Interviewer: A phenylalanine on a strand, beside an acidic helix, marks this site on UPF0758 protein ABC2615 from Shouchella clausii.

The target is: MTLLIRDVPQTERPRERFIREGAKALSNQEIVAILLRTGTKQSSALHVASTLLSQFPTLAMFSEAPLEEIQKVPGIGMAKAIELSAAIELGRRIQRETKLVRPVISSPEDAAELVSEDMRGLQQEHFVALYLNTKNHVIKQKTLFIGSLNASIVHPREVFKEALQSSSASVICLHNHPSGDPSPSPEDISVTKRLRQAGAILGIELLDHIIVGDGCFISLKERGFFATIS

The starting nanobody, numbered sequentially, is: EVQLVESGGGLVQPGGSLRLSCAASGFTYNILALGWFRQAPGQEREFVAAIRLRRGTTDYSDSAEGRFTISRDNAKNTVYLQMNSLKPEDTGVYFCARGTRSGRYGTYSVWGQGTQVTVSS

A model of the two together, with the target as the first chain:
Amino acid sequence: MTLLIRDVPQTERPRERFIREGAKALSNQEIVAILLRTGTKQSSALHVASTLLSQFPTLAMFSEAPLEEIQKVPGIGMAKAIELSAAIELGRRIQRETKLVRPVISSPEDAAELVSEDMRGLQQEHFVALYLNTKNHVIKQKTLFIGSLNASIVHPREVFKEALQSSSASVICLHNHPSGDPSPSPEDISVTKRLRQAGAILGIELLDHIIVGDGCFISLKERGFFATIS
Amino acid sequence: EVQLVESGGGLVQPGGSLRLSCAASGFTYNILALGWFRQAPGQEREFVAAIRLRRGTTDYSDSAEGRFTISRDNAKNTVYLQMNSLKPEDTGVYFCARGTRSGRYGTYSVWGQGTQVTVSS
């Protein structure tokens, strides 16, 4: 006897999305669902994760929740509550360790290496800024834009507001090409010129714009695109 | 198109030496890291050694440490693996690969075709 079970349209499973798109593509509830592993007879792990996160207005509040509060969510017993709390604590320890050792950027390849693993396999261009102090220590790394990069999307206001808020001395910008080929487009050059001009006015120098491919990179400063405008 | 071409493999007696080469071509940009991997029949590919091309920083597997030396010649776009004190366990196909960072935990994406190394008494 053959019973044909018609496939229910598969919602994207968080673990499968993690493999295909990376951790950064996932929502907070998807990440929590992966940590929970399973749901209940009545609720998927994703639904349990959504319920849990809805109990806490911010991730900061969730991160401080006692085991008792976490367990109040149906589908979360002691074992799952401990697993969530352990993951949060590991994250805190990683954060503390990172703050004690700030990466130092002394060359374009230092910057490229810092971001290249995270950028591998991304299906869209991601524009990332590294904010540096006067000793060239990275004090902040932030993804500012995702998608086809051009001058109207990569606006100096967004790049430099983060620099002002963190009292940065300088900025390095990077973005990936999903093709794996780091050759600059005319738009990449145009964006760089605009950001350099804004940085000069604000007194926060754009040190370089680095295009990241698959295991490779191009520094626009090394290629001479910074010399012709200064 | 990026191409990695390995050479220098062959048959050698235990205790012998071989020097593998990985010639890289088709590049107009900076490469972050090159690594050597090997694969014995019926086994998974394993890390051997890697080098950061601009810095020269190296990393080795435990089995390679002390016996193998990875080096570069940037003028020739070539990376070498000097293998000394070879053992039968070193037998396998050796692959050169381009990675996002050096070391065993780097992600390697562009691979050469491989060169056979056979160590037998």
């Amino acid at each position: 006897m053959t019973l044909l079970i018609r496939d229910v349209p598969q919602t994207e499973r968080p673990r499968e999305r993690f493999i295909r798109e990376g951790a950064k593509a996932l929502s907070n509830q998807e990440i929590v669902a992966i940590l929970l592993r399973t749901g209940t007879k009545q609720s998927s792990a994703l639904h349990v994760a959504s319920t849990l996160l809805s109990q806490f207005p911010t991730l900061a509040m969730f991160s401080e929740a006692p085991l008792e509060e976490i367990q109040k969510v149906p589908g979360i017993g002691m074992a799952k509550a401990i697993e969530l709390s352990a993951a949060i604590e590991l994250g805190r320890r990683i954060q503390r360790e990172t703050k004690l050792v700030r990466p130092v950027i002394s060359s374009p390849e230092d910057a490229a290496e810092l971001v290249s693993e995270d950028m591998r396999g991304l299906q869209q261009e991601h524009f990332v800024a590294l904010y540096l102090n006067t000793k060239n220590h990275v004090i902040k790394q932030k993804t500012l834009f995702i998608g086809s990069l051009n001058a109207s999307i990569v606006h100096p206001r967004e790049v430099f507001k983060e620099a002002l808020q963190s009292s940065s001395a300088s900025v390095i910008c990077l973005h990936n090409h999903p093709s794996g080929d780091p050759s600059p487009s005319p738009e990449d050059i145009s964006v760089t010129k605009r950001l350099r001009q804004a940085g000069a006015i604000l007194g926060i120098e754009l040190l370089d714009h680095i295009i990241v491919g698959d295991g490779c990179f191009i520094s626009l400063k090394e290629r001479g695109f910074f010399a012709t405008i200064s | 198109e990026v191409q990695l071409v390995e050479s220098g493999g062959g048959l050698v007696q235990p205790g012998g030496s071989l020097r593998l080469s990985c010639a890289a071509s088709g590049f107009t940009y900076n490469i972050l890291a090159l690594g050597w991997f090997r694969q014995a029949p019926g086994q998974e590919r394993e890390f051997v050694a890697a080098i950061r091309l601009r810095r020269g920083t190296t990393d080795y597997s435990d089995s390679a440490e002390g016996r193998f030396t990875i080096s570069r010649d940037n003028a020739k776009n070539t990376v070498y693996l000097q293998m000394n004190s070879l053992k039968p366990e070193d037998t396998g196909v050796y692959f050169c690969a381009r990675g996002t960072r050096s070391g065993r935990y780097g992600t390697y994406s562009v691979w050469g075709q491989g060169t056979q190394v056979t160590v037998s008494s």

Designer: Every structure and binding effect here is computed, not measured. That phenylalanine is F217, and the helix carries E109, D110 and E113.

Interviewer: The first candidate makes L32S, R101N and T107K in the binder. L32 lies against target G215 and F217, while the other two touch target E117. Does it hold on as well?

Designer: No, it is predicted to hold far less well. No reliable pose emerges, and the blame can't be divided.

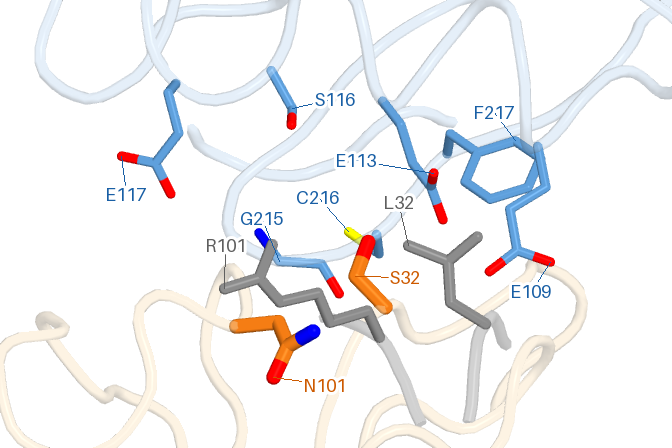
L32S and R101N, old side chains gray and new orange, with target E117, G215 and F217 in blue. These views use one predicted model apiece and draw its polar contacts as dashes; some don't hold up in repeat predictions, and the text doesn't count them.

Interviewer: N30 hydrogen-bonds to target F217, R54 pairs with target E109 and E222, and R98 bonds to target D214. Which way does binding move with N30Y, R54D and R98Y?

Designer: Sharply downward in the prediction, with no dependable pose. Aspartate facing glutamates may contribute through repulsion.

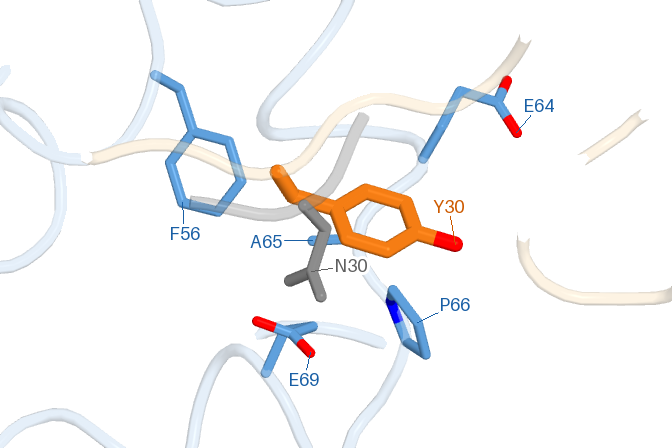
N30Y, with the old binder overlaid on the new pose, near target F56, E64 and E69.

Interviewer: Y29 rests on target P182, C216 and I218, L53 has no steady partner, and T107 bonds to target E117. Would Y29G, L53I and T107V compromise the hold?

Designer: Unlikely; the modelled hold stays about the same. Glycine only grazes the target, while valine sits against E117 and R120. The tyrosine ring seems dispensable.

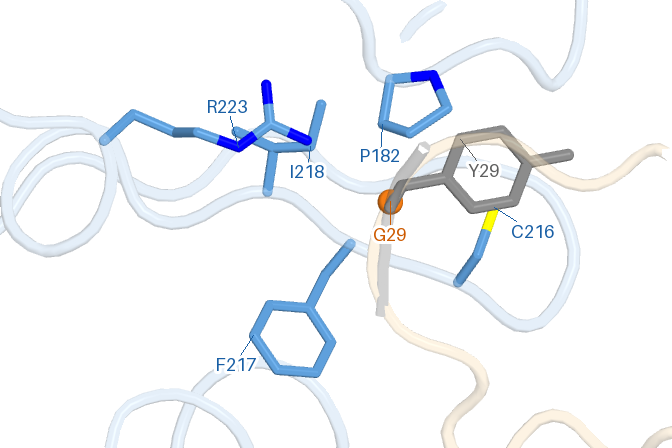
Y29G with target P182, C216 and I218.

Interviewer: L32 meets the target strand, and T100 touches target S116 and E117. After L32T and T100N, how well does it bind?

Designer: Far less well, by prediction, and the pose is uncertain. Position 32 may dislike small polar residues, though neither serine nor threonine appears alone.

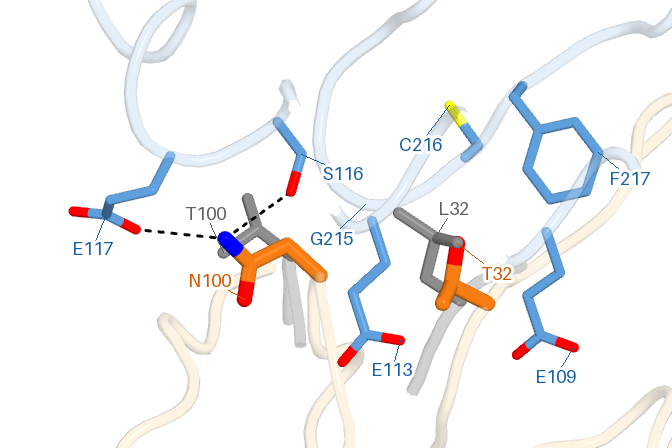
L32T and T100N with target S116, E117 and F217.

Interviewer: How do L32F, R54Y and G103L change affinity? L32 and R54 both touch target F217, R54 also makes salt bridges, and G103 has no steady contact.

Designer: They greatly lower predicted affinity, leaving no trustworthy pose. Crowding at 32 or lost charge at 54 could be responsible.

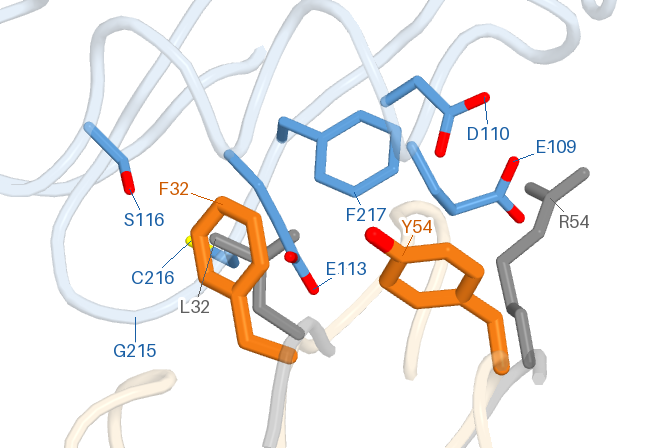
L32F and R54Y with target E109, G215 and F217.

Interviewer: N30 bonds to the backbone of target F217, and T107 touches target E117 and R120. Would N30H with T107G be worse or better?

Designer: Neither, as computed, so the start remains the running best. Histidine keeps the backbone pairing and bonds to target E222, perhaps offsetting the contacts glycine gives up.

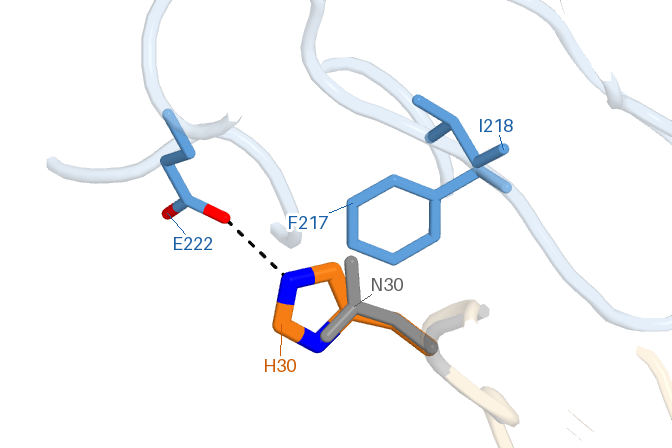
N30H with target F217, I218 and E222.

Interviewer: R54 and R55 pair with target acids, and G99 brushes target G215. Does a candidate with R54L, R55Y and G99N hold on as well?

Designer: No, the predicted hold is far weaker, without a settled pose. Removing two positive charges from an acidic interface is a plausible cause.

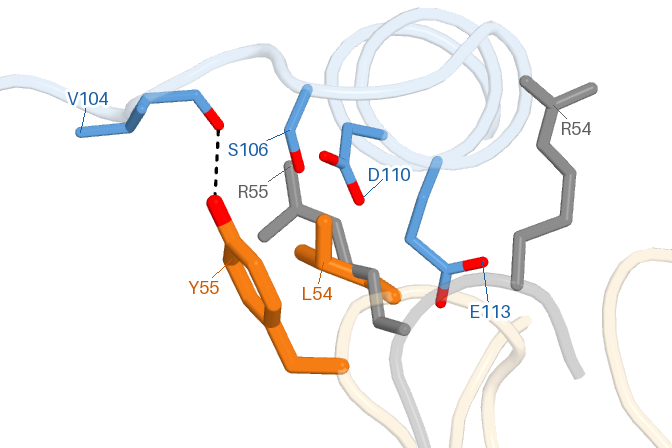
R54L and R55Y, with the old binder overlaid on the new pose, near target D110 and E113.

Interviewer: Y29 and L32 lie along the target strand, and R55 pairs with target D110. Where does binding go with Y29G, L32I and R55K?

Designer: Upward in the prediction, making this the running best. Isoleucine spans the strand and target A112 and E113. Lysine keeps the D110 bridge, and binder R52 gains bridges to E109 and D110. Better charge pairing may help.

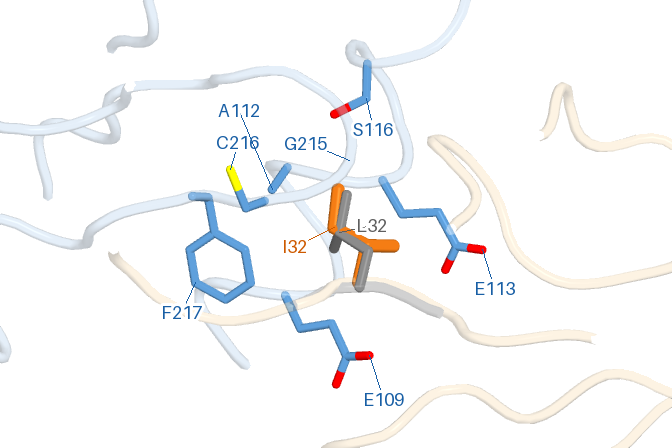
L32I with target A112, E113 and F217.

Interviewer: With I32 touching both helix and strand, would the lone mutation I32L compromise the hold?

Designer: Unlikely; the computed hold tightens slightly, and leucine carries forward. The contacts are unchanged and don't explain it. The previous gain therefore probably comes from Y29G, R55K or both.

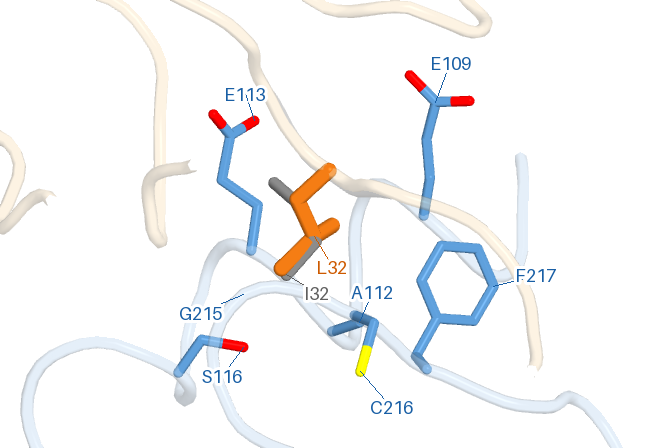
I32L with target A112, E113 and F217.

Interviewer: L32 now spans helix and strand, G103 lacks a partner, and T107 bonds to target E117. After L32I, G103L and T107V, how well does it bind?

Designer: Far less well than the running best, as modelled. Isoleucine loses the helix, valine loses E117, and L103 finds no steady contact. Binder R52 also loses its bridges to E109 and D110, so a looser grip on the helix may explain it.

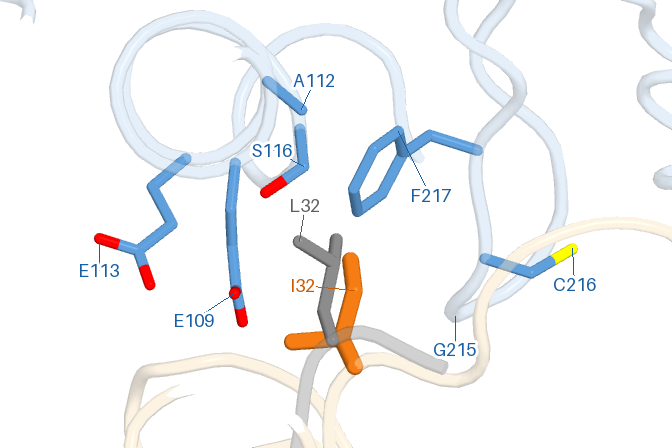
L32I with target G215, C216 and F217.

Interviewer: R101 now leans on target E113, and Y108 grazes target R120. How do R101F and Y108W change affinity?

Designer: They raise predicted affinity, giving a new running best. Yet F101 only brushes E113 and W108 has no steady partner, so the contacts offer no explanation.

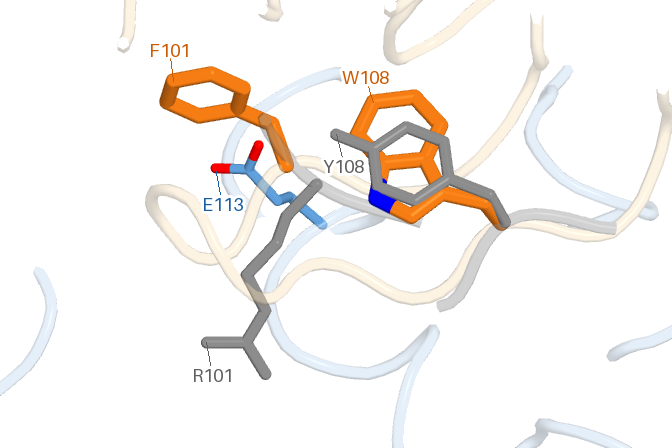
R101F and Y108W, with the old binder overlaid on the new pose, near target E113.

Interviewer: Here L32 touches target G215 and F217, while S102 has no stable contact. Would L32I with S102R be worse or better?

Designer: Neither, by prediction, and the running best stands. Isoleucine adds target E113 and C216, and arginine skims E117, apparently to little effect.

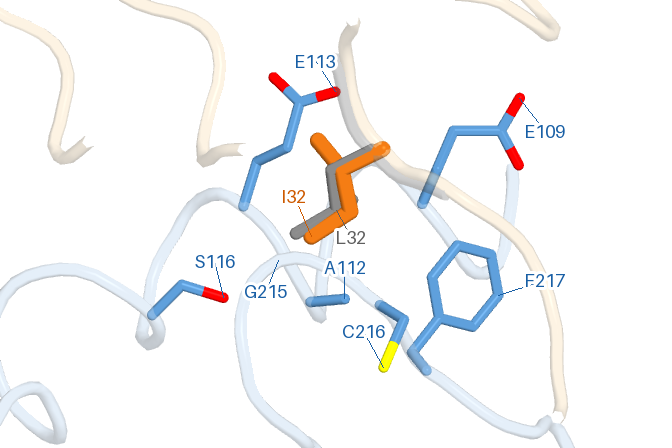
L32I with target E113, C216 and F217.

Interviewer: Take L32I, G103L and T107V on this background. L32 meets the strand, G103 is unpartnered, and T107 touches target E117 and R120. Does it hold on as well?

Designer: Yes, and even better in the prediction; it becomes the running best. Isoleucine adds target C216, valine keeps R120, and binder R52 and F101 both gain target E109. These same mutations fare badly without F101 and W108, so their value seems to depend on one or both aromatics.

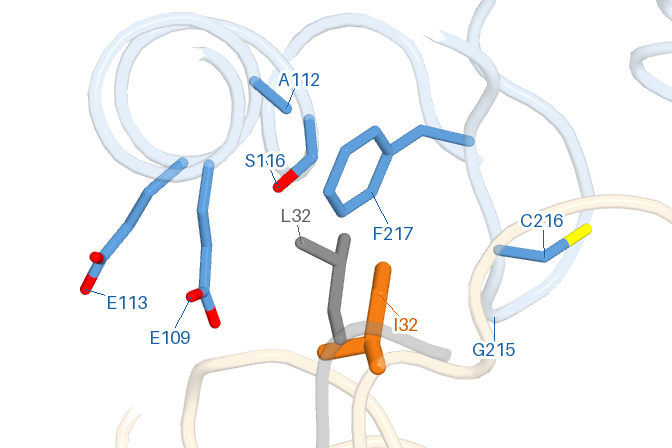
L32I with target E109, C216 and F217.

Interviewer: I32 lies on the strand, K55 pairs with target D110, and F101 now nestles against target E109, A112, E113, S116 and F217. Which way does binding move with I32F, K55R and F101R?

Designer: Steeply downward, as computed. F32 reaches the patch F101 covered, R101 keeps only E113, and R55 adds a bridge to E113. Perhaps the ring serves better from position 101, but no mutation is isolated.

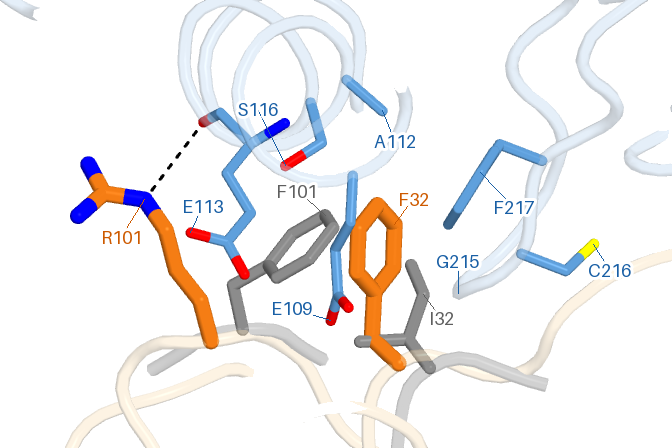
I32F and F101R with target A112, E113, S116 and F217.

Interviewer: Which design is best overall?

Designer: The one carrying Y29G, L32I, R55K, R101F, G103L, T107V and Y108W. It is predicted to bind far better than the start, with a confidently modelled interface.

Its sequence is: EVQLVESGGGLVQPGGSLRLSCAASGFTGNIIALGWFRQAPGQEREFVAAIRLRKGTTDYSDSAEGRFTISRDNAKNTVYLQMNSLKPEDTGVYFCARGTFSLRYGVWSVWGQGTQVTVSS

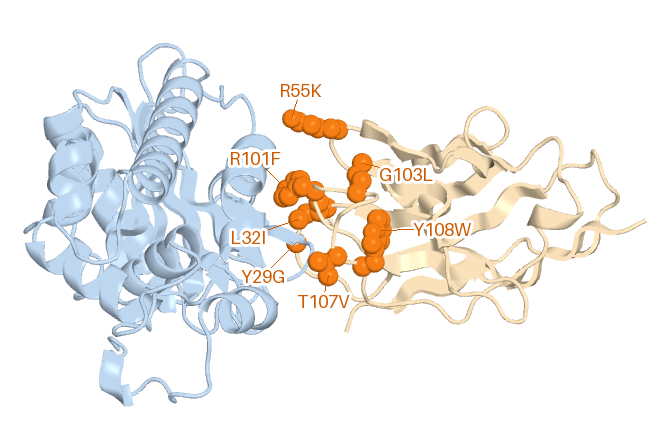
The final complex, target pale blue and binder pale orange, with side chains that differ from the start as orange spheres.

Interviewer: What does this target want from a binder?

Designer: The predictions favor backbone pairing from binder positions 30 and 32 to target F217 and G215, with leucine or isoleucine at 32. They favor positive side chains at 52, 54 and 55, facing target E109, D110, E113 and E222, and the best design retains R98 against target D214. Phenylalanine at 101, introduced together with W108, covers the patch between helix and strand, and in that setting valine at 107 can rest on target R120.

They disfavor candidates that strip those positive charges or put serine, threonine or phenylalanine at 32, although each such mutation comes with others.